# Mutating a minibinder against a single-stranded DNA-binding protein

The target was a single-stranded DNA-binding protein from the Terrabacteria group: MYNYVMLVGRLTDDVTVTVTKTGKKVANITLAINRPFKSPQTDSYDTDFIEVSIWDELCDVASSYLKKGSLVAVKGRLTAAYDKLESGPYFNRIQVTGERVIFLSSNEFKKDSENK

The starting design was a 64-residue minibinder: SNYLSEDEMQEVVQLFPYILEFHERYGRGLANEVVVRRFARRYGLSPAKRRVLRKLFDLWMAPR

The two are predicted to dock like this:
């Protein structure tokens, strides 16, 4: 059995940590991920926006070190949530669960801009 | 300094499958630093690209 995901991308927003009813911390972070090749039509990378769920102590690390625009690498797995219809087949939703997150770079387009 | 353009960062990230293959073929039993150093030398990577590649390789090799 093997289930492994590795993603590299930039946070679209600051990290927001929520506490579940069972007392666990969770944060859902969205990564802007460039596709591997430039689009021939635009001469720029197309971008996928992929949500990653992180849990417990990883939330604390993420919220302390990561900001909107941070370039990160995530090691994790695909998980499925099965939604059963009353009389129909199961529909699964694929989720990314992050198990490790590392900081690679700050916002590279931070051009001496001020808070205005 | 860590001045990688967006294009340079994309290039470094795209090298990741190749260092995994290199590790499988030539680097079994070697420390991560040695694998990355040899790969970077073989492919002529700048110090900045090598540092990013090292972070990615360390992440991959870390326990789940």

Every structure and binding outcome here was predicted from a model of the interface, not measured.

1. The first design combined the binder mutations p.Glu6Gln, p.Lys55Ala, p.Leu56Ala and p.Leu59Lys, and predicted binding was reduced. Originally, binder Glu6 in helix 1 formed a salt bridge with target Arg10. In helix 3, Lys55 and Leu56 rested on target Leu104, Leu56 also touched target Met6, and Leu59 lay against target Met6, Ala73, Lys75, Arg100 and Ile102. The variant could not be placed reliably. Lysine at 59 probably suited neither the hydrophobic surface nor its positive neighbors, although no mutation was tested alone.

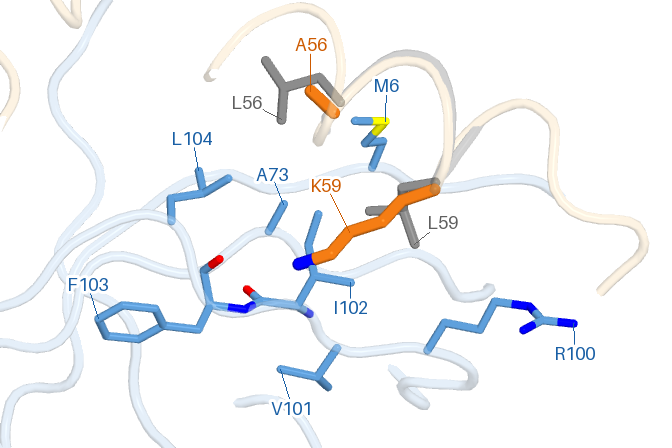
Binder p.Leu59Lys and p.Leu56Ala, overlaid on the earlier pose, with old side chains gray, new ones orange and target residues, including Met6, Ile102 and Leu104, blue. In every panel, a dashed line is a polar contact in that particular model; the discussion ignores those that don't recur across predictions.

2. Applied to the starting design, p.Asp7Gln with p.Ala62Asp was computed to be unfavorable. Binder Asp7 had only grazed target Tyr45. Ala62, in the binder's C-terminal loop, had touched target Arg100 and hydrogen-bonded through its backbone to target Lys75. An aspartate might seem a good partner for these basic residues, but no dependable binding arrangement emerged, so the cause of the loss remained unclear.

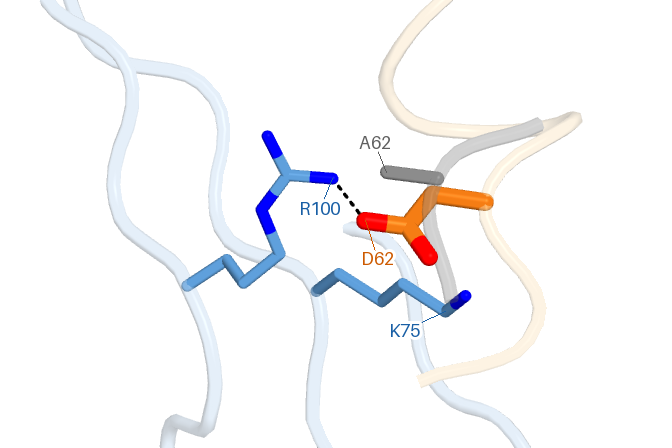
Binder p.Ala62Asp beside target Lys75 and Arg100.

3. Together, p.Leu56Gln, p.Leu59Ile, p.Ala62Tyr and p.Arg64Val were predicted to be harmful. The model gave no trustworthy complex. Valine could not preserve the salt bridge from binder Arg64 to target Glu99, and glutamine put a polar group where Leu56 had met target Met6 and Leu104. Isoleucine's earlier branching and tyrosine's bulk may also have disturbed the fit around target Arg100.

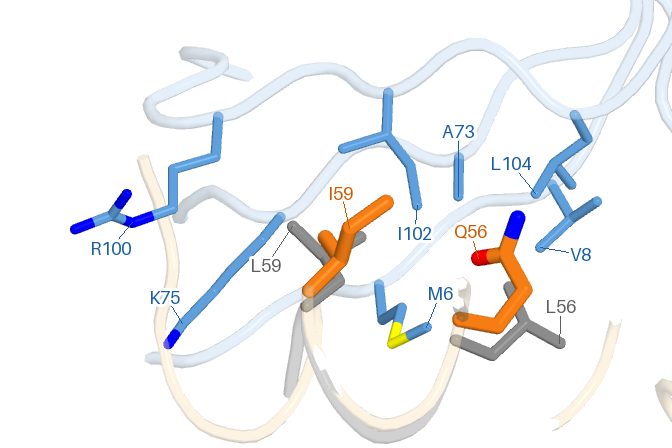
Binder p.Leu59Ile and p.Leu56Gln, overlaid on the earlier pose, near target Met6, Ile102 and Leu104.

4. With p.Asp7Thr, p.Leu59Val, p.Trp60Val and p.Ala62Lys, predicted binding was reduced relative to the start. Binder Trp60, at the end of helix 3, had covered target Tyr4 and Met6. Valines at 59 and 60 offered less hydrophobic surface, and Lys62 may have been repelled by target Lys75 and Arg100. The variant's position was too uncertain to confirm either idea.

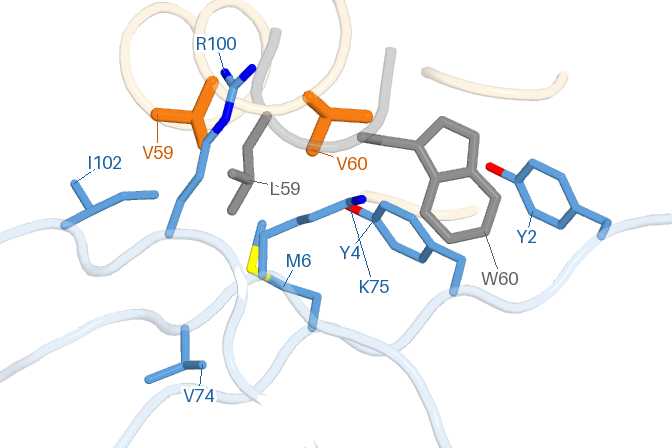
Binder p.Leu59Val and p.Trp60Val with target Tyr4, Met6 and Ile102.

5. The pair p.Glu6Asp and p.Tyr18Arg left predicted binding essentially unchanged. The shorter acid at binder position 6 still reached target Arg10, and position 18 of helix 1 had no lasting target contact with either side chain. Elsewhere, binder Pro63 gained a backbone hydrogen bond to target Lys75, while binder Gln14 lost its packing against target Pro36. The starting sequence remained the best design so far.

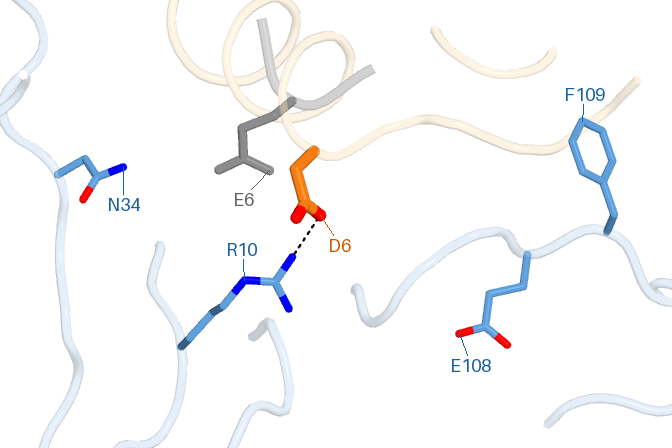
Binder p.Glu6Asp near target Arg10 and Asn34.

6. Combining p.Glu6Asp with p.Ile19Leu was predicted to be harmless, though without benefit. Binder Asp6 again kept the salt bridge to target Arg10, suggesting that either acid could serve. Neither isoleucine nor leucine at binder position 19 engaged the target consistently, and the pair was not carried forward.

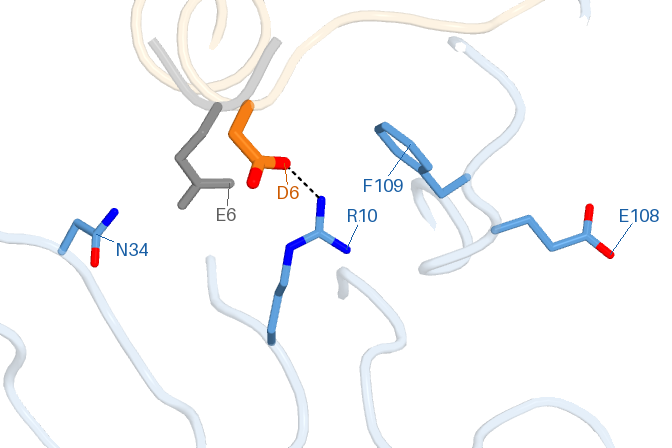
Binder p.Glu6Asp with target Arg10, Asn34, Glu108 and Phe109.

7. The next design carried p.Leu15Ala, p.Tyr18Arg, p.Ile19Leu and p.Lys55Ala, and predicted binding was greatly improved. Where binder Lys55 had leaned on target Leu104, Ala55 met Phe109 in the target's C-terminal tail. Binder Leu56 also left target Leu104. The binder's N-terminal loop gained hydrogen bonds to the tail: Asn2 to the backbone of target Lys111 and to Asp112, and Tyr3 to the backbone of target Ser105. A small side chain at 55 plausibly let the tail settle against the binder. However, the helix 1 mutations could have contributed without steady contacts of their own, and Ala55 had not rescued design 1. This became the best design so far, with all four mutations kept.

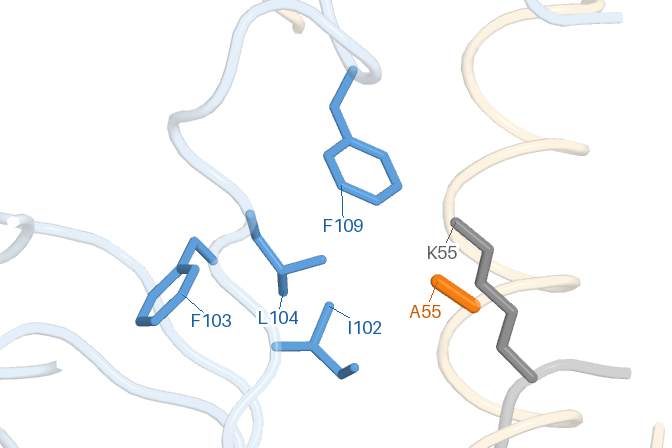
Binder p.Lys55Ala near target Leu104 and Phe109.

8. On this new background, p.Ser1Gln, p.Glu6Ile, p.Met9Leu and p.Pro63Gln were computed to be strongly unfavorable. Binder Ser1 and Glu6 had made only glancing contacts, but Met9 had touched target Leu71, and the Pro63 backbone had hydrogen-bonded to target Lys75 and Arg100. No reliable complex was found. Losing the rigid proline may have loosened the C-terminal loop, and branched leucine may have fitted less well than flexible methionine.

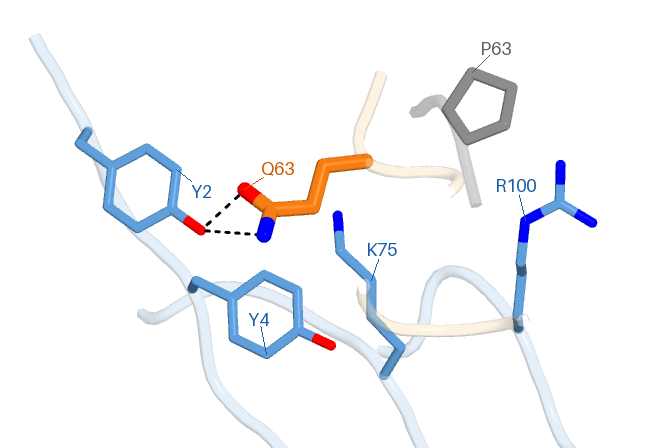
Binder p.Pro63Gln near target Lys75 and Arg100.

9. After p.Glu6Asp, p.Gln10Asn, p.Leu59Glu and p.Trp60Phe, predicted binding was sharply reduced. The binder's placement became uncertain. Its Gln10 had hydrogen-bonded to target Asn34 and the Arg35 backbone while lying against Tyr45, a span that asparagine might not cover. Glutamate put a charge where Leu59 had met target Met6, Ala73 and Ile102, and phenylalanine offered target Tyr4 a smaller ring.

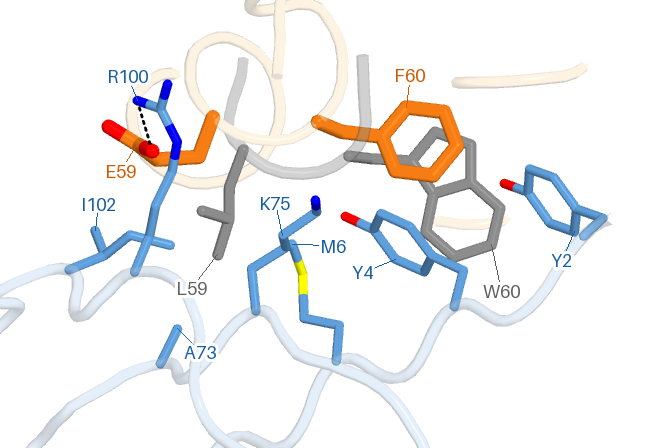
Binder p.Leu59Glu and p.Trp60Phe with target Tyr4, Met6, Ala73 and Ile102.

10. The mutations p.Gln14Ala and p.Arg50Ala were predicted to be very harmful. Alanine at binder position 14 lost glutamine's contact with target Pro36, whereas position 50 in helix 3 had no stable target partner before or after. The hydrogen bonds from binder Asn2 and Tyr3 to the target's tail also disappeared. The local contacts did not explain that wider loss or show which mutation caused it.

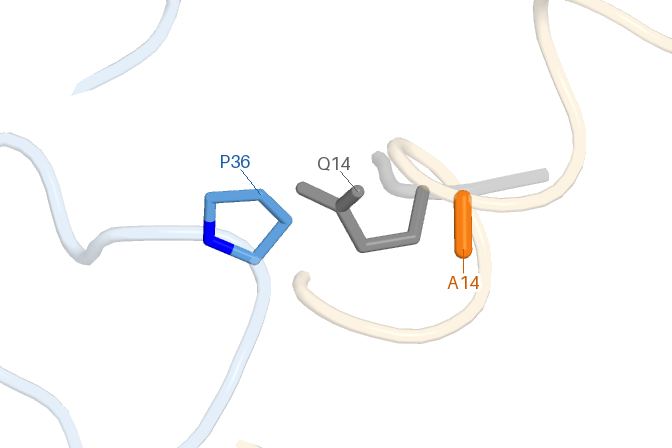
Binder p.Gln14Ala beside target Pro36.

11. A design with p.Glu8Asn, p.Gln10Glu, p.Val13Ile and p.Arg51Lys was computed to be highly unfavorable. Binder Arg51 in helix 3 had hydrogen-bonded to the backbone of target Glu108, Lys110 and Asn115. Lysine kept the charge but lacked the broad guanidinium group that suits such a network. The mutations also removed the acid that paired with target Lys111, charged binder position 10, and enlarged the side chain facing target Val8. Any of these could have mattered, and no credible complex was available to distinguish them.

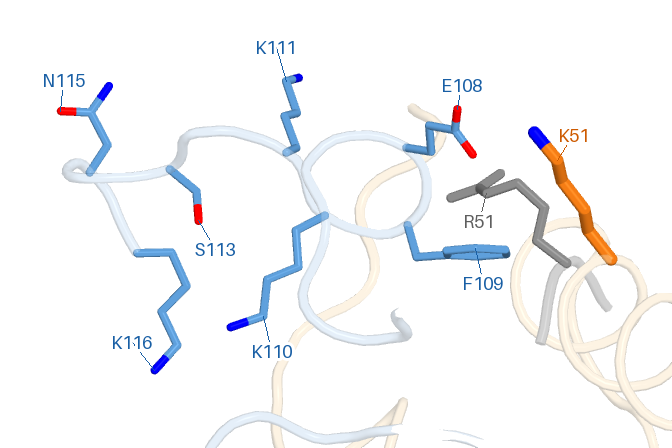
Binder p.Arg51Lys among target Glu108, Lys110, Ser113 and Asn115.

12. Introducing p.Ala55Leu and p.Leu59Ala greatly reduced predicted binding. The model could not settle on a binding position. Although both helix 3 sites stayed hydrophobic, leucine at 55 may have crowded target Phe109, while alanine at 59 probably left target Met6 and Ile102 poorly covered. Where the bulk sat appeared to matter, since the overall composition was identical.

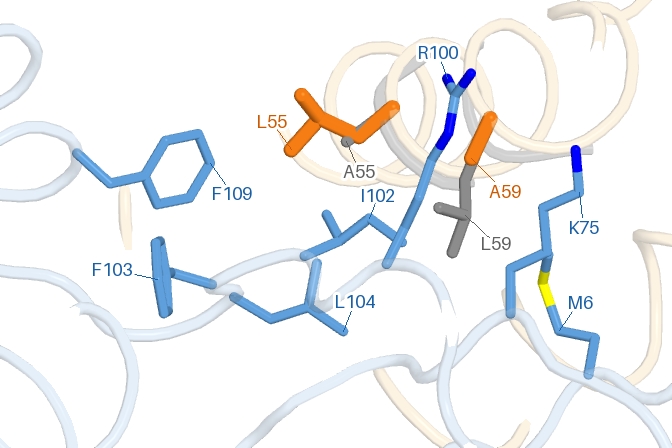
Binder p.Leu59Ala and p.Ala55Leu near target Met6, Ile102 and Phe109.

13. The set p.Ser1Gly, p.Leu4Ala, p.Glu6Asp and p.Leu59Val was predicted to be severely harmful. It yielded no well-defined complex. Binder Leu4 had rested against target Lys111, so trimming it may have weakened the hold on the tail. Valine at 59 likely fell short of the strand surface that leucine had reached. Every replacement of Leu59 up to this point had accompanied a predicted loss, though always alongside other mutations.

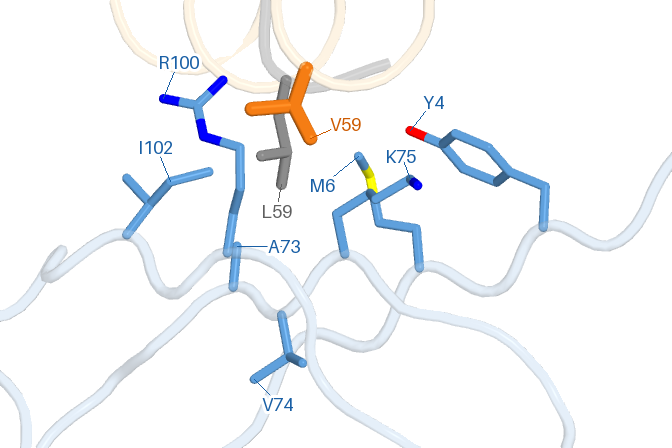
Binder p.Leu59Val with target Met6, Ala73, Lys75, Arg100 and Ile102.

14. For p.Ala55Phe with p.Ala62Gln, predicted binding was much reduced. Both binder alanines had sat directly against the target, Ala55 on Phe109 and Ala62 on Arg100. A phenylalanine could in principle stack with target Phe109, but the variant found no convincing placement. One or both sites probably lacked room for a larger side chain.

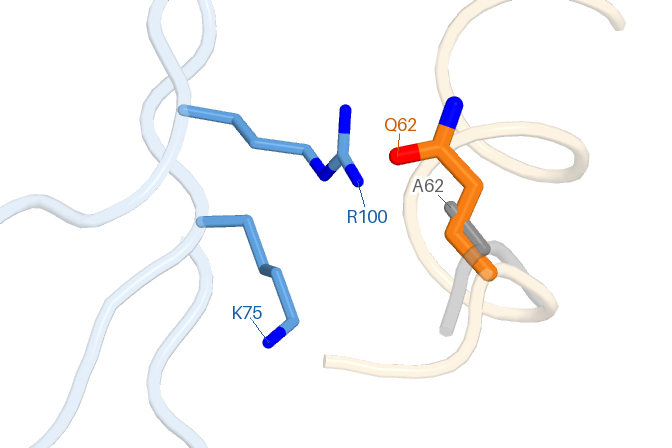
Binder p.Ala62Gln beside target Lys75 and Arg100.

15. Pairing p.Asn2Leu with p.Val52Gln was computed to be very unfavorable. Binder Asn2 had touched target Lys110 and hydrogen-bonded to Lys111 and Asp112. Leucine could retain a backbone bond, but its side chain could form none. Glutamine, in turn, placed a polar amide where binder Val52 had met the ring of target Phe109. Both changes plausibly disfavored the tail contacts, although the new geometry was unresolved.

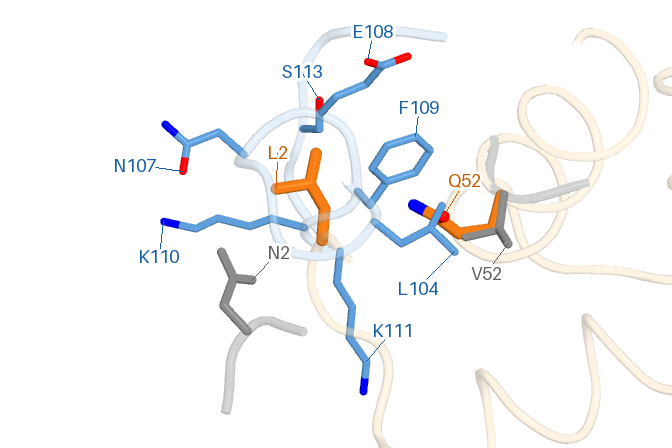
Binder p.Asn2Leu and p.Val52Gln, overlaid on the earlier pose, near target Phe109, Lys110 and Lys111.

16. The combination of p.Leu19Ile, p.Tyr43Arg, p.Ala55Lys and p.Asp58Asn was predicted to be harmful. Binder Lys55 hydrogen-bonded to the backbone of target Phe103 and, with binder Leu56, returned to target Leu104. It no longer met target Phe109, and the tail hydrogen bonds of binder Asn2 and Tyr3 vanished. The other mutated positions had no persistent target contacts. This reversal of design 7 supported a role for alanine at 55 without isolating it, and design 7 remained the best design so far.

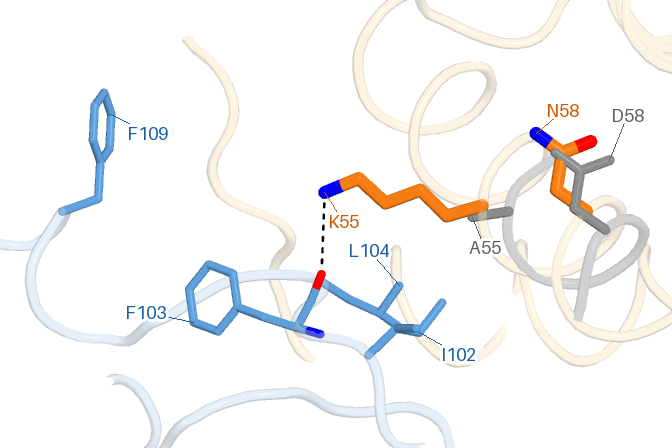
Binder p.Ala55Lys and p.Asp58Asn near target Phe103, Leu104 and Phe109.

17. With p.Glu6Asp and p.Tyr43Gln, predicted binding was greatly improved. In design 7, binder Glu6 had merely brushed target Asn34, whereas Asp6 formed a salt bridge with target Arg10. Binder Gln14 exchanged its packing against target Pro36 for a hydrogen bond to that residue's backbone, and binder Arg51 lost contact with target Ser113. Aspartate may have helped here because it restored a salt bridge, while in designs 5 and 6 it only preserved one. Position 43 in helix 2 had no steady contact either way, but an indirect contribution could not be excluded. Both mutations were kept.

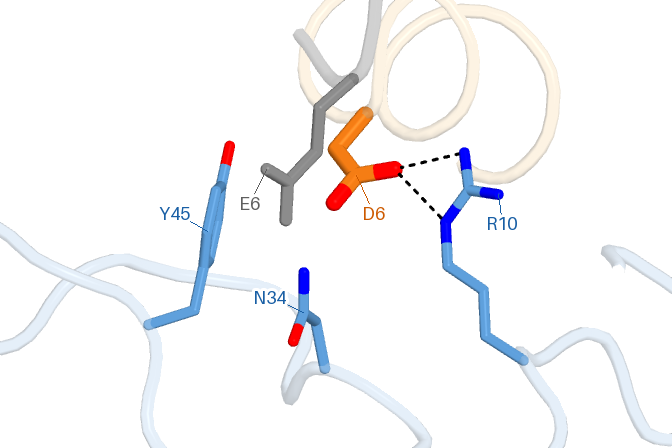
Binder p.Glu6Asp with target Arg10, Asn34 and Tyr45.

Design 17 was the best overall, with predicted binding greatly improved over the start and a confidently modeled interface. It carried p.Glu6Asp, p.Leu15Ala, p.Tyr18Arg, p.Ile19Leu, p.Tyr43Gln and p.Lys55Ala.

Its sequence was: SNYLSDDEMQEVVQAFPRLLEFHERYGRGLANEVVVRRFARRQGLSPAKRRVLRALFDLWMAPR

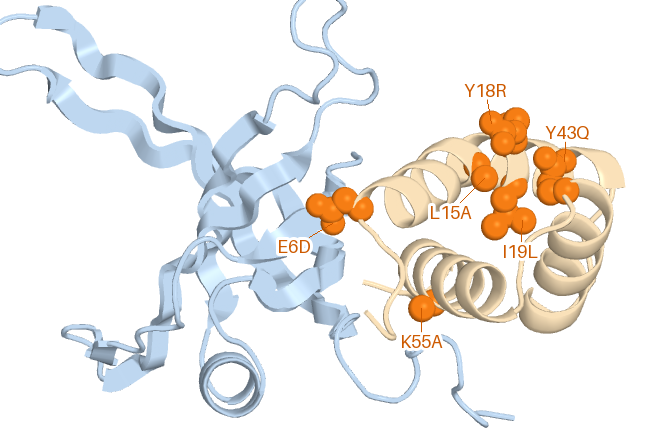
The whole final complex, with the target pale blue, the binder pale orange and side chains that differ from the start as orange spheres.

Against the target's strands, the predictions favored well-fitted hydrophobic side chains. Binder Leu59 covered the patch around target Met6, Ala73 and Ile102, supported by Phe16 and Leu56 on target Met6, Val13 on target Val8, Met9 on target Leu71 and Trp60 on nearby target Tyr4. Around this patch they favored polar contacts: an acid at binder position 6 that reached target Arg10, glutamines at 10 and 14 facing target Tyr45 and Pro36, and a compact Ala62 and Pro63 offering their backbone to target Lys75 and Arg100.

The predictions also favored holding the target's tail. Small, nonpolar Ala55 and Val52 of the binder accommodated target Phe109, while binder Asn2, Tyr3 and Arg51 hydrogen-bonded to the tail's backbone, and Leu4 and Glu8 engaged target Lys111.

Disfavored designs replaced binder Leu59, enlarged positions 55 or 62, made 52 or 56 polar, shrank Trp60 or Gln14, or altered the residues bonding to the tail. Because mutations always came in groups, each of these cautions was an inference from predicted outcomes.